# Reading an antibody interface on a PIN domain

A lysine stands at the end of a short helix on our target, a bacterial PIN domain-containing protein. It offers a binder a positive charge to pair with, a long stem to lean against and a backbone that can form hydrogen bonds.

The target sequence: MSRYKVLVDSSVWIQYFKKGKLPILDRLIEENLICVNELILTELIPILKKQQHYVAIDSLNSLELIPLKIDWELIREYQFMNLKNGINKVGIPDLMILQQAIEEKMTLYTLDKHFELMNEIYNFELVGKS

The starting antibody Fv: VH: QVQLVQSGAEVKKPGSSVKVSCKASGGTSDDYDVSWVRQAPGQGLEYLGWIDHYNGETKYNEKFKGRVTITADKSTSTAYMELSSLRSEDTAVYYCARRDFGEDDSLYEEEYWGQGTMVTVSS VL: DVVMTQSPLSLPVTLGQPASISCRSSQSLGKSPFKTLVYWFQQRPGQSPRRLIYKVPKRDSGVPDRFSGSGSGTDFTLKISRVEAEDVGVYYCMQSEVDSFTFGQGTKLEIK

Folding the sequences together gives this model.
């Protein structure tokens, strides 16, 4: 891998489409530092298609796609560790993103507070945390 | 359906301050912002600033440079705009406008406007 | 600061004919291919403003489909395919892409 990439999850993308005021995301887009996965595309494209936002769909489809390789036993262990540490109600999609961020050593840009909590347990990087 | 009711007309002297309220009734969204826009007699629209109800973030038009303060009281669903150091050129109708953002799976938004508050600045 | 310049400032139109209002920004808007934060408002005589178009080209609910917004970069257009008497008023473009919102000067639409 010859350059740094940021995985931007649906919470950030939805905020960006709704309100548009995310300077960090603007910068990441300009610098071509963004990647996506099939989960994120599946969460976003139907919404954008309903809105007929075809330019955005084409642009998302042009981003670097990082394949998901889900280890379901590991997903179950993450949720067990979360529950043991008082981190509750983490959805399975978020656990899939967690696995990928750890295994691919990718920085995650998210607005979901669960990832801030999980960052205290698991070793991965969050945008905006310094 | 959201309705925005603003406080009544005000007559102010130069150098004083005015605080206009904008009270919302109806609506179920907690994800909204409130903008303040003014219109001098016979003139166009001019943006003052806004507040994001959800996170409390504010932004102001730099032209007003510290004279405008926008706040909100979540318990009463009321936003406020205070303009200080009033001048005669601040004579205008002041509007509040609210944007309600839909659920994450829709990306729709709705916008509502108050009736306007006439503020007259004269000696 | 982004300046939004409208053209024309006064637009007399015959009932049933099309109308077109131009708005030009002083700098390119929509730096990202994922958003265009440009809006159109109508203010009928004696009334508060009403939003017609948000995040070009989306139409607000309840706005007739004879209104359409388009454009990118620095050039944006509001079109009315067939002007009706109720369309009399002042039309404003606005941008919210750069930190502060800025409005155009307004275009007064009148029936000839």
């Amino acid at each position: 891998m010859s350059r740094y990439k940021v995985l931007v999850d649906s919470s950030v993308w939805i905020q960006y489409f709704k309100k548009g005021k995310l300077p960090i995301l603007d910068r990441l887009i300009e610098e071509n530092l963004i990647c996506v996965n099939e989960l994120i595309l599946t969460e976003l494209i139907p919404i954008l298609k309903k809105q007929q936002h075809y330019v955005a769909i084409d642009s998302l489809n042009s981003l670097e796609l990082i394949p998901l390789k889900i280890d379901w036993e590991l997903i179950r262990e993450y949720q067990f560790m979360n529950l043991k540490n008082g981190i509750n109600k983490v959805g399975i999609p978020d656990l899939m993103i967690l696995q990928q961020a750890i295994e691919e050593k990718m920085t995650l840009y998210t607005l979901d507070k669960h990832f801030e909590l999980m960052n205290e347990i698991y070793n991965f990087e969050l945008v905006g945390k310094s | 359906q959201v309705q925005l009711v603003q406080s009544g007309a005000e007559v102010k002297k130069p150098g004083s301050s005015v605080k206009v309220s904008c009270k919302a009734s109806g609506g179920t969204s907690d994800d909204y912002d409130v903008s303040w826009v003014r219109q001098a007699p016979g003139q166009g629209l001019e943006y003052l600033g806004w507040i994001d109800h959800y996170n409390g973030e504010t932004k102001y038009n730099e032209k007003f440079k510290g004279r405008v303060t926008i706040t909100a009281d979540k318990s009463t669903s009321t936003a406020y705009m205070e303009l200080s150091s009033l001048r005669s050129e601040d004579t205008a109708v002041y509007y509040c406008a609210r944007r309600d953002f839909g659920e994450d799976d829709s990306l729709y938004e709705e916008e509502y406007w108050g009736q306007g508050t006439m503020v007259t600045v004269s000696s | 600061d982004v300046v939004m310049t409208q053209s024309p400032l006064s637009l007399p139109v015959t009932l049933g004919q099309p109308a077109s209002i131009s708005c030009r920004s002083s700098q390119s808007l929509g730096k990202s291919p994922f958003k265009t934060l440009v809006y159109w408002f109508q203010q009928r005589p004696g009334q508060s403003p009403r939003r017609l178009i948000y995040k070009v080209p989306k139409r607000d609910s309840g706005v007739p489909d004879r209104f359409s917004g388009s454009g990118s970069g620095t050039d944006f257009t509001l079109k009315i395919s067939r002007v009706e008497a109720e369309d009399v008023g002042v039309y404003y473009c606005m941008q919210s892409e750069v930190d502060s919102f800025t409005f155009g000067q307004g275009t007064k639409l009148e029936i000839k």

Every structure and outcome here is computed, so treat each as a plausible estimate rather than a measurement. Numbering runs sequentially along each chain, without an antibody scheme. Binder residues are marked heavy or light, and all others belong to the target.

Our lysine is Lys18, which the heavy CDR3 loop meets along with Ile47 and Gln51. The light CDR1 loop covers a neighbouring hydrophobic patch around Trp13, Tyr16 and Phe17. Each round compares a variant with the working design, the best so far, and only an improvement replaces it.

## Around Lys18 and Tyr16

Does heavy p.Phe101Tyr make a better binder? No, the two are predicted to be on par. Either ring rests against Lys18 and Lys19, so the added hydroxyl seems to contribute little.

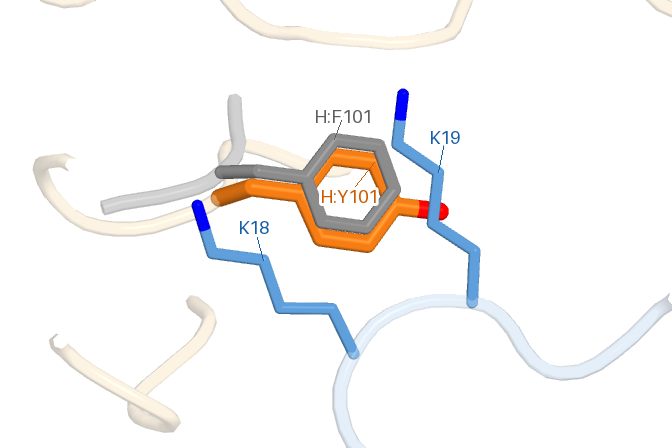
Heavy p.Phe101Tyr beside Lys18 and Lys19, with the old side chain gray, the new one orange and target residues blue. The close-ups each come from a single predicted structure, whose polar contacts are dashed; the description keeps to bonds found in a majority of the models.

Is binding better after light p.Ser32Met, or not? It is predicted to be worse. The serine hydrogen-bonds to Tyr16 and touches Ile29. Losing its hydroxyl may be the cost, but the variant cannot be placed reliably enough to check.

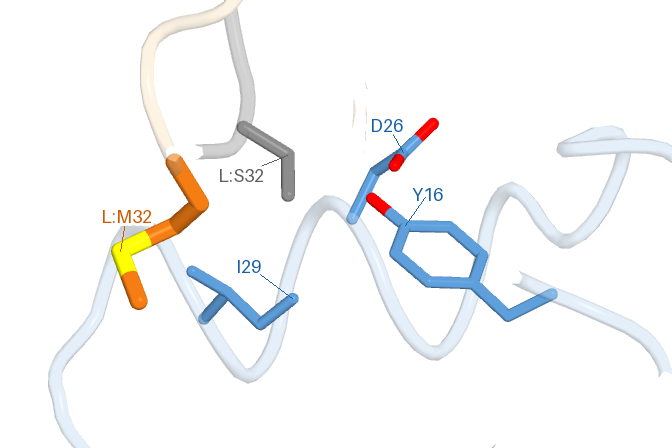
Light p.Ser32Met with target Tyr16, Asp26 and Ile29.

Do heavy p.Leu107Pro and light p.Leu37Asp together strengthen the hold? No, modelled binding gets far weaker. Heavy Leu107 lies among Phe17, Lys18, Ile47 and Gln51, and light Leu37 meets Gly20. The variant's position is uncertain. Proline could distort the loop and aspartate could resist burial, but we cannot divide the blame.

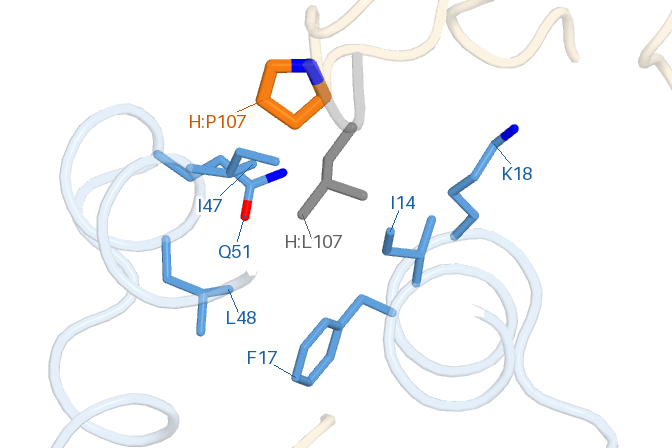
Heavy p.Leu107Pro with target Phe17, Lys18, Ile47 and Gln51.

## The stretch from Ile47 to His53

Would heavy p.Asp105Tyr tighten or loosen the grip? Likely neither, by the prediction. Tyrosine keeps the contact with Ile47 and reaches Ser10 and Ile14. However, heavy Asp31 loses its salt bridge to Lys18, and heavy Ser106 its backbone hydrogen bond to Gln51. Gains and losses may cancel.

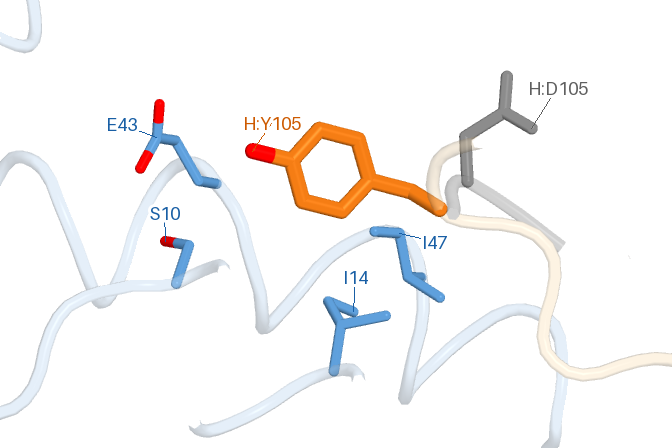
Heavy p.Asp105Tyr with target Ser10, Ile14 and Ile47.

How, does light p.Lys58Phe change binding? It boosts predicted binding. This CDR2 lysine hydrogen-bonds to Gln51, whereas phenylalanine lies against both Gln51 and His53. Heavy Tyr108 also gains a hydrogen bond to the Lys50 backbone. A broad ring seems to suit this surface, even though the heavy-chain bonds lost in the previous round disappear here too. The swap enters the working design.

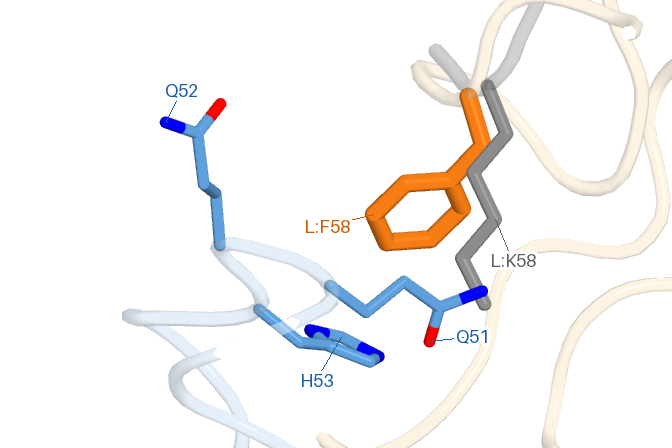
Light p.Lys58Phe with target Gln51, Gln52 and His53.

## The helix end and its aromatic flank

Is the version with heavy p.Phe101Gln and light p.Lys55Asp a better binder? No, it is predicted to be far poorer. Glutamine preserves the ring's contact with Lys19. But light Lys55 hydrogen-bonds to the backbone of Phe17 and Lys18, and aspartate only grazes Phe17. Carbonyls at a helix end generally welcome positive charge, which makes the charge reversal a suspect, though this round does not isolate it.

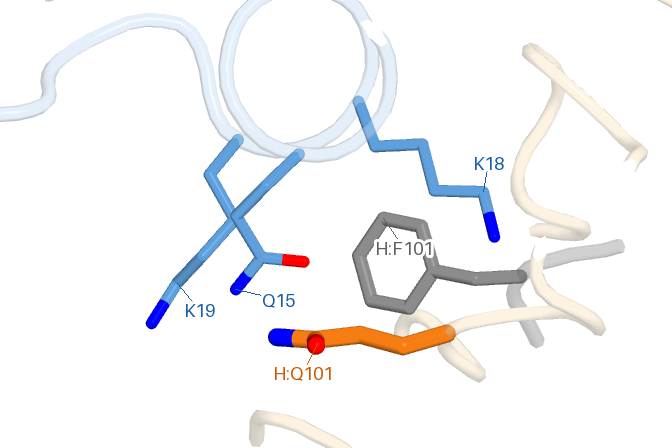
Heavy p.Phe101Gln with target Gln15, Lys18 and Lys19.

Is binding better after light p.Lys35Ile? Better, yes, as modelled. The lysine touches Tyr16, hydrogen-bonds to the Gly20 backbone and pairs with Asp26. Isoleucine gives up those polar links and settles against Tyr16 and Phe17, while light Pro33 gains contact with Ile29 and a backbone hydrogen bond to Ser59. Covering aromatic rings is plausibly worth more here than a salt bridge that competes with water. This swap is carried forward.

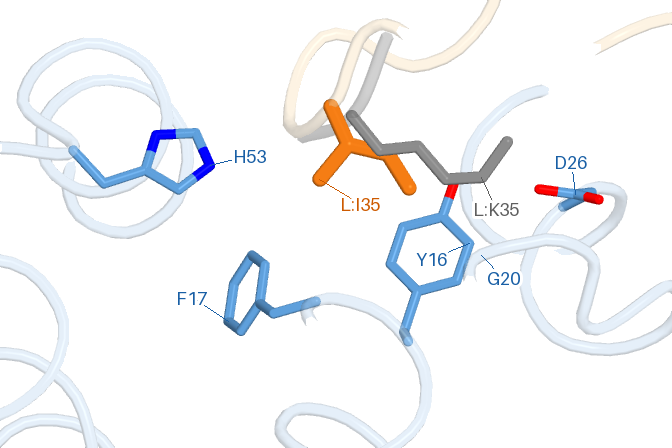
Light p.Lys35Ile with target Tyr16, Phe17, Gly20 and Asp26.

Does light p.Ser32Leu strengthen the hold? No, computed binding gets weaker. The hydrogen bond to Tyr16 goes, and leucine merely brushes Ile29. Like methionine, it puts nonpolar bulk where a small polar group seems to fit.

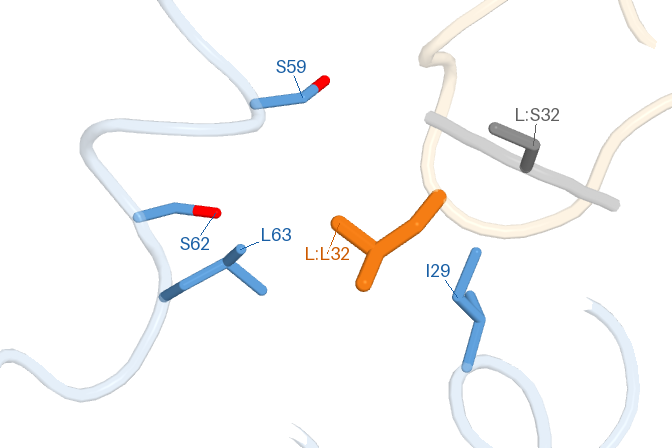
Light p.Ser32Leu near target Ile29, Ser59 and Leu63, with the old binder laid onto the new pose.

Would light p.Ser32Asn tighten or loosen the grip? Neither is expected. Asparagine keeps the hydrogen bond to Tyr16 and picks up Ile29 as light Pro33 lets go of it. Set beside methionine and leucine, this suggests that the polar link is what matters. Serine stays.

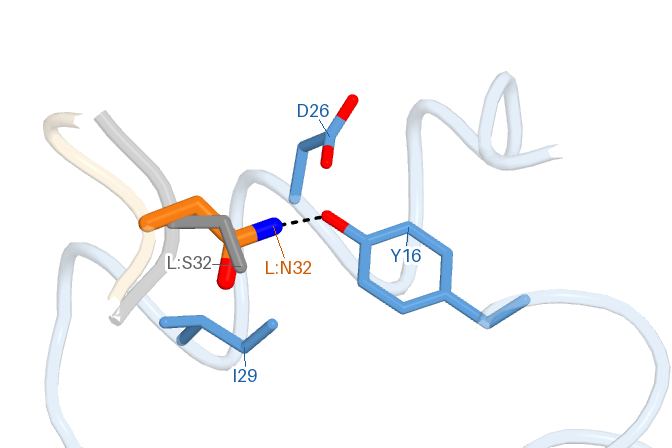
Light p.Ser32Asn with target Tyr16, Asp26 and Ile29.

## Across the two helices

How does heavy p.Ser106Trp change binding? It leaves predicted binding about as it is. Serine scarcely reaches Lys18, while tryptophan spreads over Ile14, Phe17, Leu44, Ile47 and Leu48. Salt bridges form elsewhere, yet heavy Gly102 loses its backbone hydrogen bond to Lys18, and heavy Leu107 its links to Ile47 and Gln51. The large ring may gain its place at its neighbours' expense.

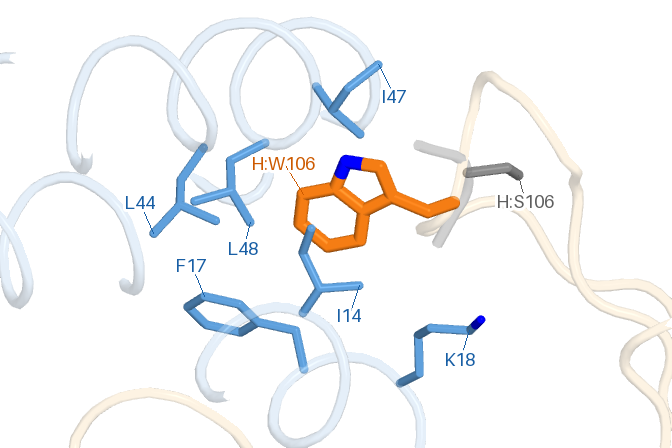
Heavy p.Ser106Trp with target Ile14, Phe17, Leu44, Ile47 and Leu48.

Do light p.Pro33Tyr and light p.Phe58Thr make a better binder? No, a poorer one is predicted. Proline's contacts with Ile29 and Ser59 give way to tyrosine's with Tyr16 and Gly20, and light Phe34 loses Tyr16. Threonine hardly reaches Gln51 and His53, which the ring had covered. Either swap, or both, could be responsible.

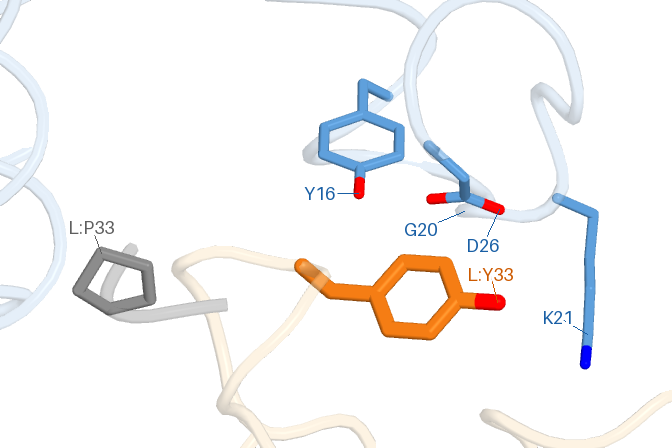
Light p.Pro33Tyr near target Tyr16 and Gly20, with the old binder laid onto the new pose.

Is binding better after light p.Lys55Leu, or not? It is modelled as worse. Leucine cannot replace lysine's hydrogen bonds to the Phe17 and Lys18 backbone, and only skims Phe17 and His53. Hydrogen bonds to Lys50, Gln51 and His53 vanish elsewhere too. As with aspartate, the side chain lacks a donor, and this time the swap stands alone.

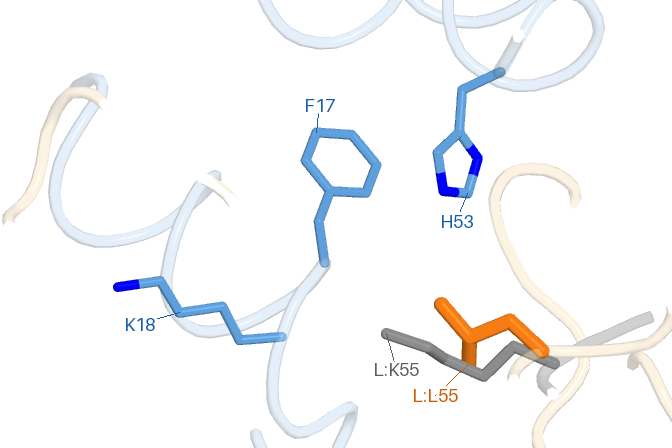
Light p.Lys55Leu with target Phe17, Lys18 and His53.

## The lysine ridge and the hydrophobic patch

Do heavy p.Glu103Asp and light p.Phe101Asn strengthen the hold? Yes, they strengthen predicted binding. Heavy position 103 goes from a glancing contact with Lys18 to a backbone hydrogen bond. Light position 101 remains at the fringe of Lys21, while light Ser96 gains a hydrogen bond to that lysine. Shorter polar side chains may let the loops settle, but neither swap can claim the credit alone. Both join the working design.

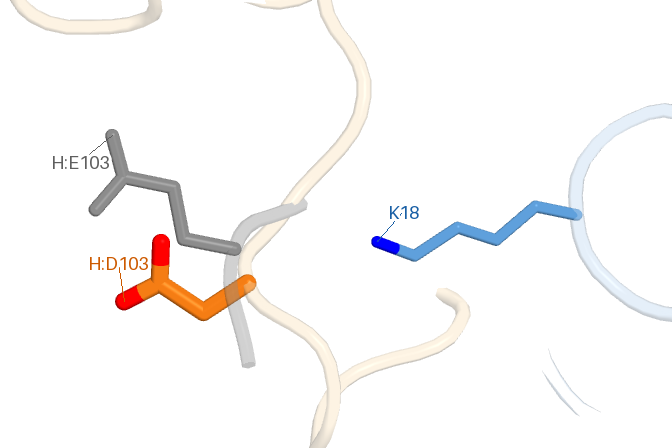
Heavy p.Glu103Asp with target Lys18.

Would light p.Phe34Val with light p.Leu37Val tighten or loosen the grip? Loosen it greatly, by the prediction. Light Val34 still meets Trp13, Tyr16, Phe17 and Ala56, but lacks phenylalanine's reach to Ile29, Ser59 and Leu60 and its backbone hydrogen bond to His53. Light Val37 loses the contact with Lys21. An underfilled patch is a reasonable explanation, although both swaps may contribute.

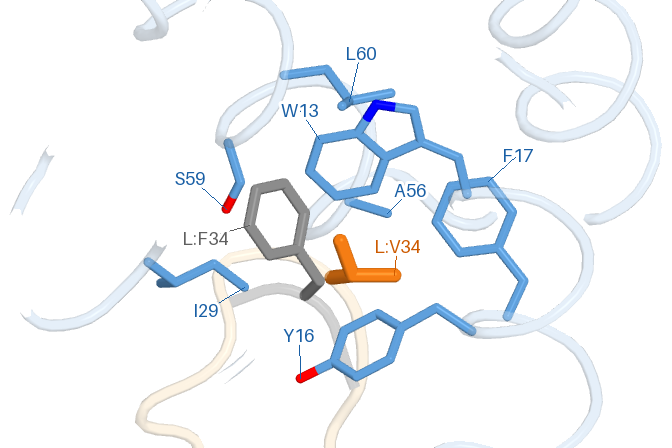
Light p.Phe34Val with target Trp13, Tyr16, Phe17, Ile29, Ala56, Ser59 and Leu60.

## The whole interface

The best design carries light p.Lys35Ile, light p.Lys58Phe, light p.Phe101Asn and heavy p.Glu103Asp, and is predicted to bind far better than the start.

Its sequence: VH: QVQLVQSGAEVKKPGSSVKVSCKASGGTSDDYDVSWVRQAPGQGLEYLGWIDHYNGETKYNEKFKGRVTITADKSTSTAYMELSSLRSEDTAVYYCARRDFGDDDSLYEEEYWGQGTMVTVSS VL: DVVMTQSPLSLPVTLGQPASISCRSSQSLGKSPFITLVYWFQQRPGQSPRRLIYKVPFRDSGVPDRFSGSGSGTDFTLKISRVEAEDVGVYYCMQSEVDSNTFGQGTKLEIK

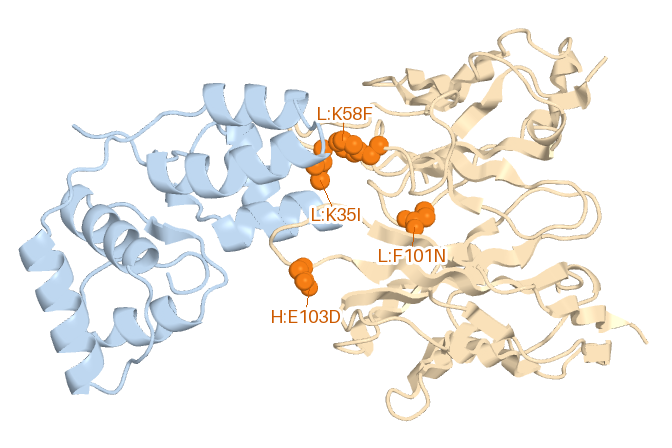
The final complex, with the target pale blue, the binder pale orange and side chains that differ from the start as orange spheres.

What, then, does this target want? The predictions favor hydrophobic cover for its aromatic patch, supplied by a ring at light 34 and isoleucine at light 35, and another ring at light 58 against Gln51 and His53. They also favor well-placed polar groups: lysine at light 55 for the helix-end backbone, and serine or asparagine at light 32 for Tyr16. Along the target's lysines, heavy Asp31, heavy Asp104 and light Asp99 supply modelled salt bridges, and heavy Asp103 and light Asn101 are favored as a pair. The leucines at heavy 107 and light 37 and the proline at light 33 look worth keeping, though, like light Phe34, they are tested only in paired swaps.

The predictions argue against nonpolar bulk at light 32, removing the donor at light 55, and shrinking light 34 and 37 together. Large aromatics at heavy 105 or 106 bring no expected gain, perhaps because their new contacts come at the price of existing ones.